User: How can an antibody grip a site where greasy and aromatic side chains lie among charges and exposed backbone? It has to cover the former without stranding the latter. The target is a LuxR family transcriptional regulator from Bacillales.

Target: MAIKQLSNRERDVAVLVAKGKKDVEIARILFISRRRVGELIFNIKEKWEITSRVEIGIGVYYFGWLQFQDDQDAWTPPFYTTGHLQEVQI

Starting Fv: VH: QVQLVQSGAEVKKPGASVKVSCKASGYTITDHDINWMRQAPGQGLEWMGWIIRLFGKSTYADKFQGRVTFTLDTSISTAYMELSRLRSDDTAVYYCARLPRGRIRRFSFDIWGQGTLVTVSS VL: DVVMTQSPLSLPVTLGQPASISCRSSQSLEDLFVRTYLHWYLQKPGQSPQLLIYEVSNRDSGVPDRFSGSGSGTDFTLKISRVEAEDVGVYYCMQYYNILFTFGQGTKLEIK

Co-folded model of the target and the binder:
Amino acid sequence: MAIKQLSNRERDVAVLVAKGKKDVEIARILFISRRRVGELIFNIKEKWEITSRVEIGIGVYYFGWLQFQDDQDAWTPPFYTTGHLQEVQI
Amino acid sequence: QVQLVQSGAEVKKPGASVKVSCKASGYTITDHDINWMRQAPGQGLEWMGWIIRLFGKSTYADKFQGRVTFTLDTSISTAYMELSRLRSDDTAVYYCARLPRGRIRRFSFDIWGQGTLVTVSS
Amino acid sequence: DVVMTQSPLSLPVTLGQPASISCRSSQSLEDLFVRTYLHWYLQKPGQSPQLLIYEVSNRDSGVPDRFSGSGSGTDFTLKISRVEAEDVGVYYCMQYYNILFTFGQGTKLEIK
Repeated sequence: MAIKQLSNRERDVAVLVAKGKKDVEIARILFISRRRVGELIFNIKEKWEITSRVEIGIGVYYFGWLQFQDDQDAWTPPFYTTGHLQEVQI
Repeated sequence: QVQLVQSGAEVKKPGASVKVSCKASGYTITDHDINWMRQAPGQGLEWMGWIIRLFGKSTYADKFQGRVTFTLDTSISTAYMELSRLRSDDTAVYYCARLPRGRIRRFSFDIWGQGTLVTVSS
Repeated sequence: DVVMTQSPLSLPVTLGQPASISCRSSQSLEDLFVRTYLHWYLQKPGQSPQLLIYEVSNRDSGVPDRFSGSGSGTDFTLKISRVEAEDVGVYYCMQYYNILFTFGQGTKLEIK
């Protein structure tokens, strides 16, 4: 199974989700309806084959769309094997 | 020394499959990602895809979707690329390369395998 | 998908003279929240590619300072201030954008 590339708008939404924005806030920032935000979040989950909003945030950092501020040490998301989510390491 | 060592050259007939191995040494294979490229004779580099260890999935370039599979055996520090339904235009040198996950050289290929020539001919 | 276009595809150069290679992307590689992941590789004759420049302008370890990279948006340049014999090979730009990687067609640098 393979994950799919996000559209530019889906990427914008994913980044704002990773920043902790609520759907209402995302709608205001992007000048779209709250219903449209929900559709974009659904599409992200389908394309990445995930079920949770937390996984969207993890993916955004993993794919390099956001970086941790002032971090001198490398951070990588938890190791995943055979499609199972592993515990996040800090 | 950090290195990626690939399996030897192969000759295949059209319709067959090939599986190329890429063994990592000098680092823990799960700390970084592996990408696959190929280069047909006299041609440029072409990206094939990568194992995305997050979510336990892979991403493939559209051209190879449905014909290529990437796997990883962490117990022997080895990544694999399997290309099926081979055609003569799949004749190429196949490379694995390391994709660092840290802040430095992020999303560049800093270490490359030596390449594996796969020849597809009748 | 992003398309990367290199110019020129063939670059004969006299030893000791400067060389310049252009790489253009079909869409901007700049993003407000991420670094610009545009890289340069050199494939010397008979060898695997090797990383030369990462993130537009950073030389990889051991790369001589006669190599420099610059650019932004859609336009990127690799420069060699004084070409030496060991600089012969094929130069590739590569980008990472939205989980995908794309190489330019390559620029073959030769000594004339």

Advisor: It needs to pair nonpolar packing with well-placed hydrogen bonds. Every structure and binding outcome here is computed, with nothing measured. Binder residues carry VH or VL, and numbering is sequential along each chain.

User: Tell me whether the VL Ile99 to Glu variant gains or loses affinity for the target.

Advisor: It loses predicted affinity, so the start remains the running best. VL Ile99, in CDR-L3, rests against target Ile3, Gln5 and Phe63. The variant cannot be placed reliably, but a carboxylate probably suits that largely nonpolar patch poorly.

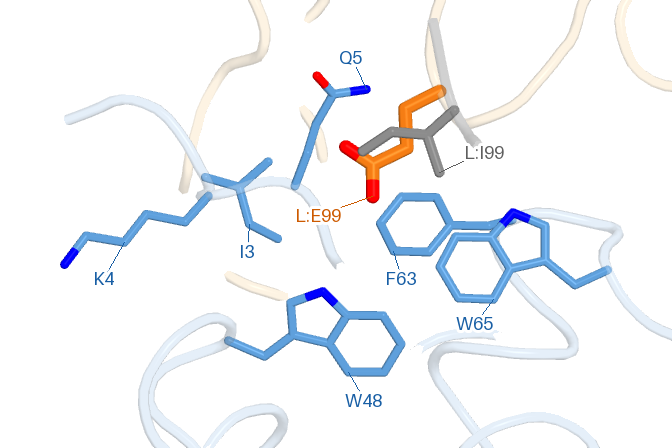
VL Ile99 to Glu near target Ile3, Gln5 and Phe63, with the old side chain gray, the new one orange and target residues blue. These views use one predicted model apiece and draw its polar contacts as dashes; some don't hold up in repeat predictions, and the text doesn't count them.

User: If the binder carried VL Leu100 to His, would its binding get stronger?

Advisor: Yes, it is predicted to get much stronger, and this becomes the running best. Either side chain at this CDR-L3 position lies against target Gln5. With histidine, VL Asp1 and VL Asn98 gain hydrogen bonds to that glutamine, and VL Tyr97 to target Trp65. The polar ring may help its neighbours settle into bonding positions.

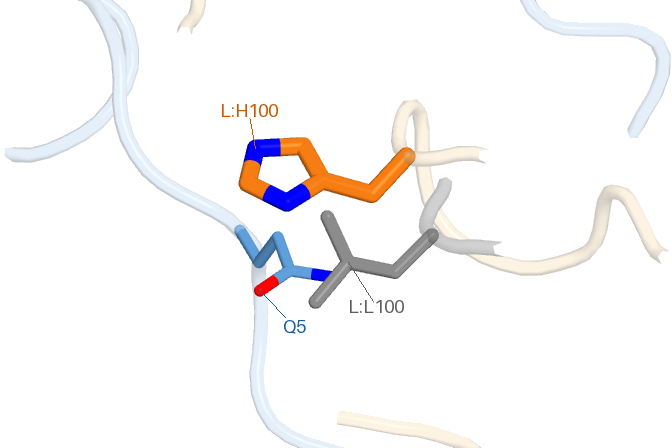
VL Leu100 to His beside target Gln5.

User: Any binding penalty from VH Ser58 to Leu, VL Phe33 to Leu and VL Tyr96 to Phe?

Advisor: Yes, a predicted penalty, so they are dropped. VH position 58, in CDR-H2, keeps its backbone pairing with target Ile3. VL position 33, in CDR-L1, moves from target Lys19 and Leu66 to Trp65. VL Phe96 still touches target Phe63 but lacks the hydroxyl that bonds to its backbone. Either VL substitution could plausibly carry the cost.

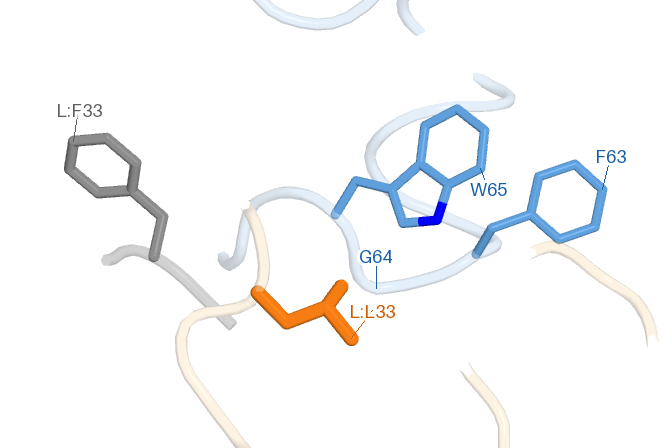
VL Phe33 to Leu near target Phe63, Gly64 and Trp65, with the old binder laid onto the new pose.

User: Any binding benefit from VH Phe107 to Trp, VL Phe33 to Val and VL Ile99 to Ala?

Advisor: None. The set is a large predicted liability. In the running best, VH Phe107 in CDR-H3 covers target Phe63 and Gly64, VL Phe33 meets target Lys19 and Leu66, and VL Ile99 meets target Gln5 and Phe63. Enlarging one side chain while trimming the others may spoil the fit, though no dependable pose is available to check.

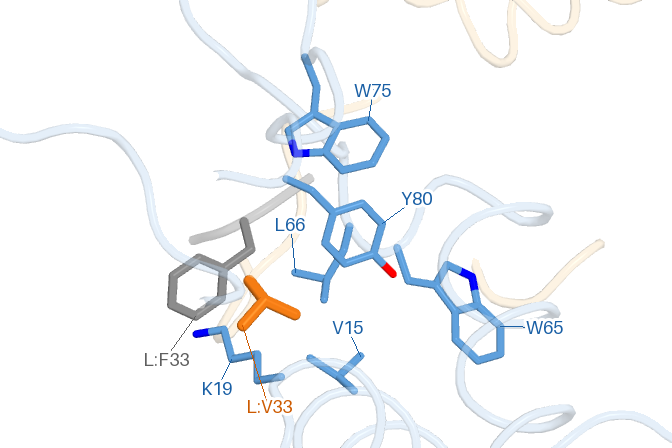
VL Phe33 to Val near target Val15, Lys19 and Leu66.

User: Does the VH Leu54 to Val variant gain or lose affinity?

Advisor: Neither; predicted affinity is about unchanged, and leucine stays. This CDR-H2 leucine touches target Ile58 and Tyr62, while the shorter valine reaches only the tyrosine. VH Lys57 loses its salt bridge to target Glu49, but VH Phe55 picks up target Glu55 and Gly59, perhaps compensating.

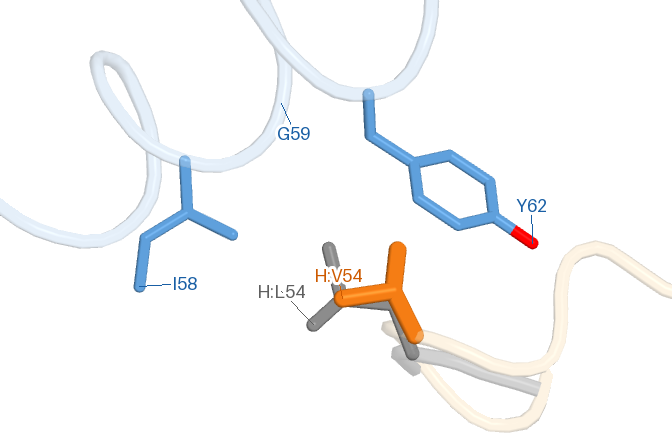
VH Leu54 to Val beside target Ile58, Gly59 and Tyr62.

User: With VH Ile104 to Tyr, VL Val34 to Phe, VL Tyr96 to Trp and VL His100 to Asn, would binding get stronger?

Advisor: No, it is expected to weaken sharply, and the running best stands. Beforehand, VH Ile104 grazes target Asp73, while VL Val34, Tyr96 and His100 meet target Trp65, Phe63 and Gln5 respectively. The variant's placement is uncertain, so crowding by the larger rings and loss of the histidine are only possible causes.

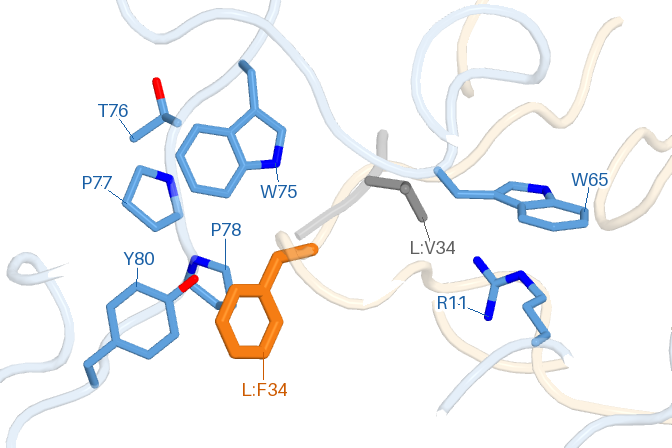
VL Val34 to Phe near target Arg11, Trp65 and Trp75, with the variant laid onto the earlier design's pose.

User: Any binding penalty from VH Arg106 to Pro, VL Val34 to Gly and VL Tyr97 to Phe?

Advisor: None; it's a predicted bonus, and all three enter the running best. VH Pro106 gives up arginine's hydrogen bond to the target Tyr62 backbone, and VL Gly34 lets go of target Trp65. VL Phe97 loses the side-chain bond to target Arg11 but holds it through packing and backbone bonding. The pose shifts, bringing VL Phe33 onto target Leu16 and VL Tyr37 onto target Arg11. Proline and glycine may reshape their loops, though no substitution can be credited alone.

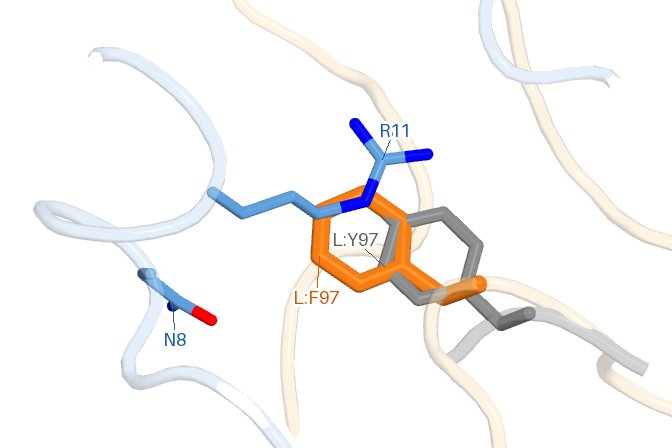
VL Tyr97 to Phe beside target Asn8 and Arg11.

User: Any binding benefit from VH Thr59 to Asn, VH Arg101 to Leu, VL Arg35 to Met and VL Tyr37 to Phe?

Advisor: None. They are a predicted liability and are left behind. The original residues hydrogen-bond, in order, to the target's Ile3 backbone, Tyr62, Gly64 backbone and Trp65 backbone. Their replacements offer only packing or glancing contact, so the combined loss of polar bonds is a likely cause.

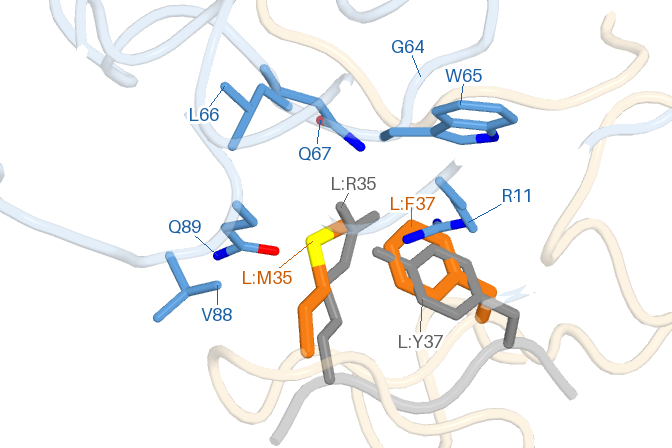
VL Arg35 to Met and VL Tyr37 to Phe near target Arg11, Gly64, Trp65 and Gln67.

User: Tell me whether affinity rises or falls with VH Leu54 to Ile, VH Phe107 to Arg and VL His100 to Leu.

Advisor: Predicted affinity falls steeply, so nothing carries forward. VH Ile54 keeps its packing but loses a backbone bond to target Tyr62, while VH Arg107 adds bonds to the backbone of target Tyr62 and Phe63. VL Leu100 touches target Gln5 without the hydrogen bonds that histidine now makes. The earlier single substitution there makes this reversal a strong suspect.

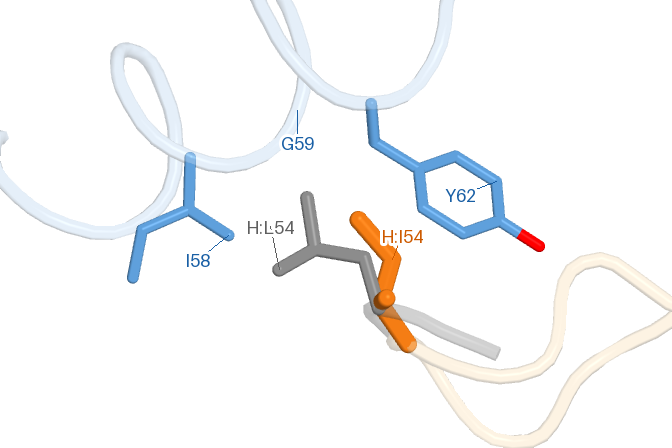
VH Leu54 to Ile beside target Ile58, Gly59 and Tyr62.

User: If the binder carried VH Ser58 to Val, VH Thr59 to Ile, VL Leu32 to Ile and VL Asn98 to Val, would it bind more strongly?

Advisor: No, modelled binding weakens greatly, and the set is dropped. VH Val58 keeps the backbone pairing with target Ile3, but VH Ile59 and VL Val98 lose their predecessors' bonds to the backbone of target Ile3 and Leu6. VL Ile32 leaves target Asp12, and the pose shifts. New nonpolar contacts apparently cannot make up for these losses.

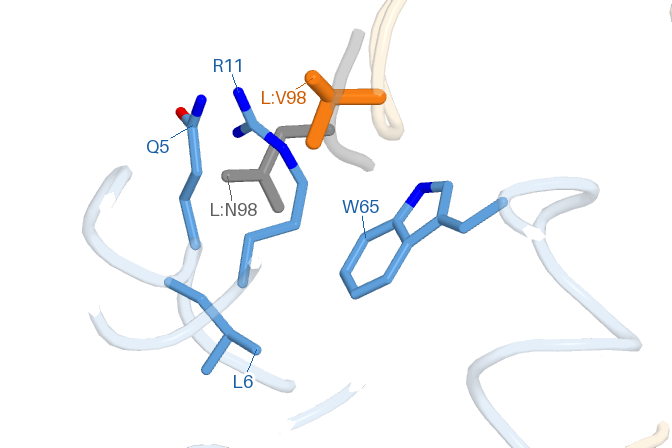
VL Asn98 to Val among target Gln5, Leu6, Arg11 and Trp65.

User: Any binding penalty from VL Arg35 to Lys?

Advisor: None is predicted, and no bonus either, so the running best is unchanged. In CDR-L1, lysine loses arginine's packing against target Gln67 but keeps the hydrogen bond to the target Gly64 backbone. Either long, positively charged donor seems adequate.

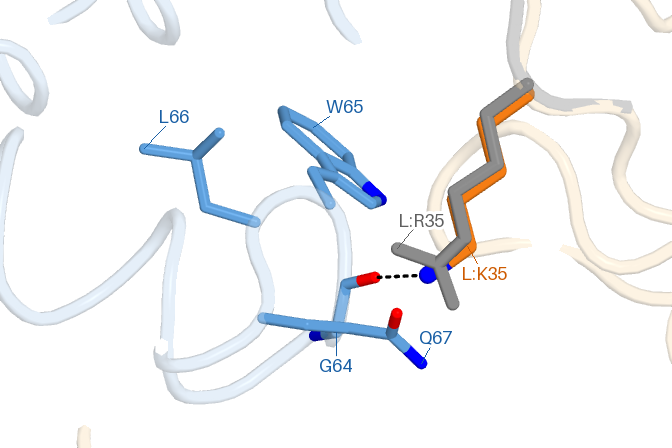
VL Arg35 to Lys near target Gly64 and Gln67.

User: Any binding benefit from VH Leu54 to Ile, VH Arg101 to His and VL His100 to Leu?

Advisor: None. The computed liability is large, and none is kept. VH Ile54 again loses its backbone bond to target Tyr62, while VH His101 bonds to that tyrosine's backbone. VL Leu100 retains backbone bonding to target Gln5, but the bonds from histidine's side chain and VL Asp1 vanish. That again suggests the histidine matters, although VH Ile54 may share the blame.

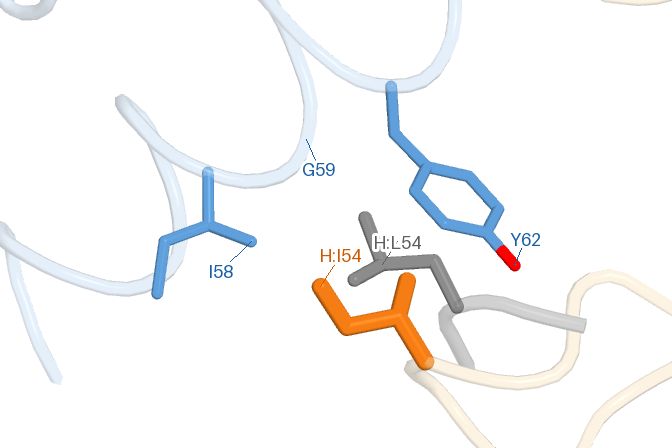
VH Leu54 to Ile near target Ile58, Gly59 and Tyr62.

User: Does a variant with VH Lys57 to Asn, VH Arg103 to Met, VL Arg35 to Thr and VL Phe97 to Gln gain or lose affinity?

Advisor: It loses a great deal of predicted affinity and is set aside. VH Asn57 replaces the salt bridge to target Glu49 with a hydrogen bond. VL Thr35 no longer reaches target Gly64 or Gln67, and VL Gln97 lacks the ring that lies against target Arg11. VH Met103 keeps target Phe68 and adds Ile90, but the lost charge, reach and packing probably outweigh that.

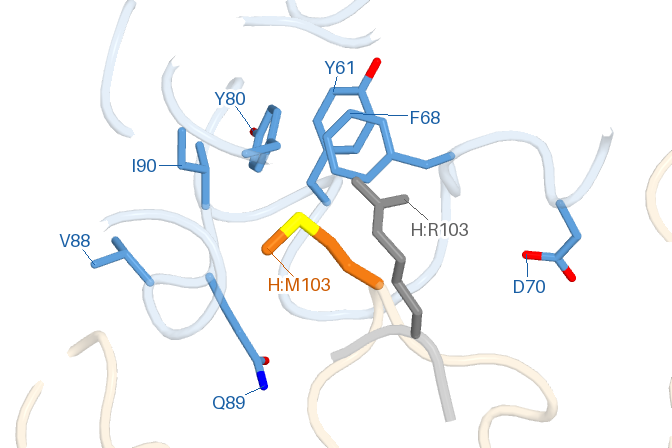
VH Arg103 to Met near target Phe68, Asp70 and Ile90.

User: Would VL Leu32 to His make binding stronger?

Advisor: No, it is predicted to weaken instead, so leucine stays. This CDR-L1 side chain moves from target Asp12 to Leu30. Elsewhere, VH Arg101 loses its hydrogen bond to target Tyr62 while other bonds form, so the contacts give no clear explanation.

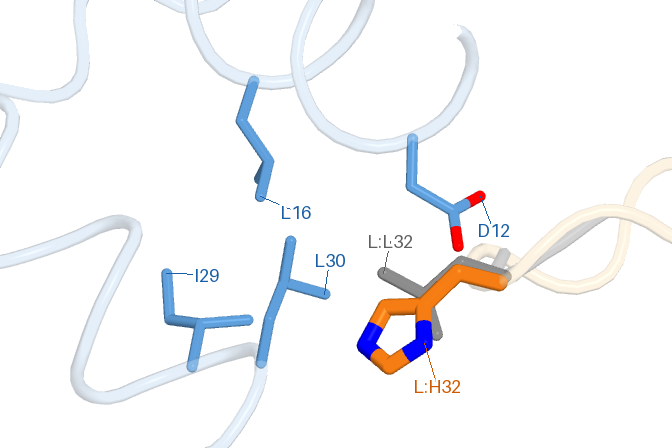
VL Leu32 to His near target Asp12, Leu16 and Leu30.

User: Any binding penalty from VH Phe107 to Asn, VL Arg35 to Lys, VL Tyr37 to Phe and VL Phe97 to Tyr?

Advisor: None; the prediction is a bonus, making this the running best. VH Asn107 exchanges packing against target Phe63 for a hydrogen bond to its backbone, and VL Lys35 bonds to target Gln67 as well as Gly64. VL Phe37 loses its bond to the target Trp65 backbone but keeps its packing, and the restored VL Tyr97 makes the same contacts as phenylalanine. The new polar bonds may explain the gain, which belongs to the whole set.

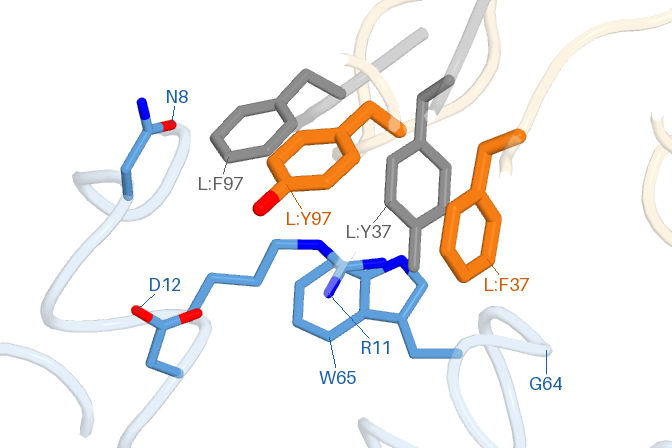
VL Phe97 to Tyr and VL Tyr37 to Phe near target Arg11, Asp12 and Trp65.

User: Any binding benefit from VH Arg53 to Phe, VH Arg101 to Glu and VL Phe33 to Gly?

Advisor: No predicted benefit and no harm, so the running best holds. VH Phe53 only brushes target Tyr62, losing a backbone bond, and VH Glu101 loses steady contact with it. VL Gly33 gives up target Val15, Leu16 and Lys19. The contacts don't explain why this costs so little.

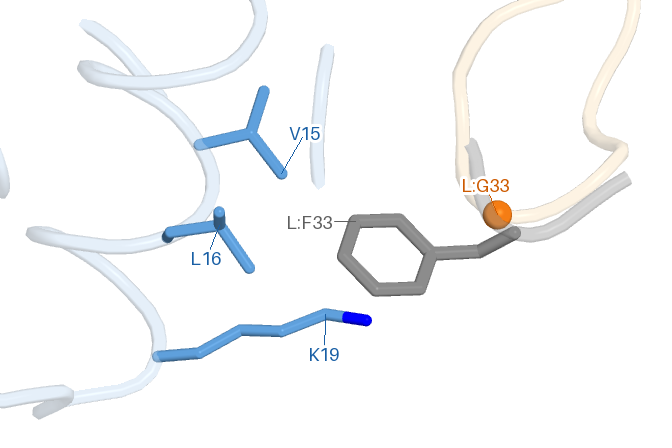
VL Phe33 to Gly beside target Val15, Leu16 and Lys19.

User: Which design is best overall?

Advisor: The one carrying VH Arg106 to Pro and Phe107 to Asn, with VL Val34 to Gly, Arg35 to Lys, Tyr37 to Phe and Leu100 to His. It is predicted to bind far better than the start, with a confidently modelled interface.

Its sequence: VH: QVQLVQSGAEVKKPGASVKVSCKASGYTITDHDINWMRQAPGQGLEWMGWIIRLFGKSTYADKFQGRVTFTLDTSISTAYMELSRLRSDDTAVYYCARLPRGRIRPNSFDIWGQGTLVTVSS VL: DVVMTQSPLSLPVTLGQPASISCRSSQSLEDLFGKTFLHWYLQKPGQSPQLLIYEVSNRDSGVPDRFSGSGSGTDFTLKISRVEAEDVGVYYCMQYYNIHFTFGQGTKLEIK

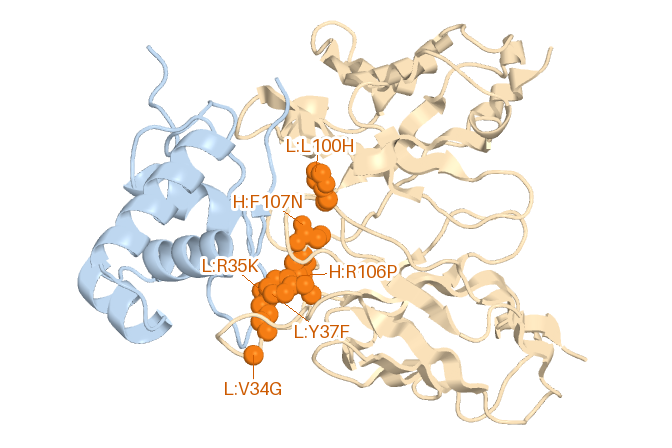
The whole final complex, with the target pale blue, the binder pale orange and side chains that differ from the start as orange spheres.

User: What does this target want from a binder?

Advisor: The predictions favor a nonpolar core edged with hydrogen bonds. VH Trp50, Ile52, Leu54 and Phe55, with VL Ile99, cover the patch around target Ile3, Tyr62 and Phe63. Aromatic rings at VL positions 37 and 97 lie against target Arg11.

The clearest preference is histidine at VL position 100, beside target Gln5. On the weaker evidence of grouped substitutions, the predictions also favor short polar side chains that bond to target backbone, at VH Thr59, VH Asn107 and VL Asn98. They likewise favor VH Lys57 opposite target Glu49, and lysine or arginine at VL position 35.

They disfavor glutamate at VL position 99, histidine in place of VL Leu32, and exchanging several hydrogen-bonding side chains for greasy ones. Some contacts look negotiable: VH position 54 tolerates valine, and VL Phe33 can go in at least one combination with little change in predicted binding.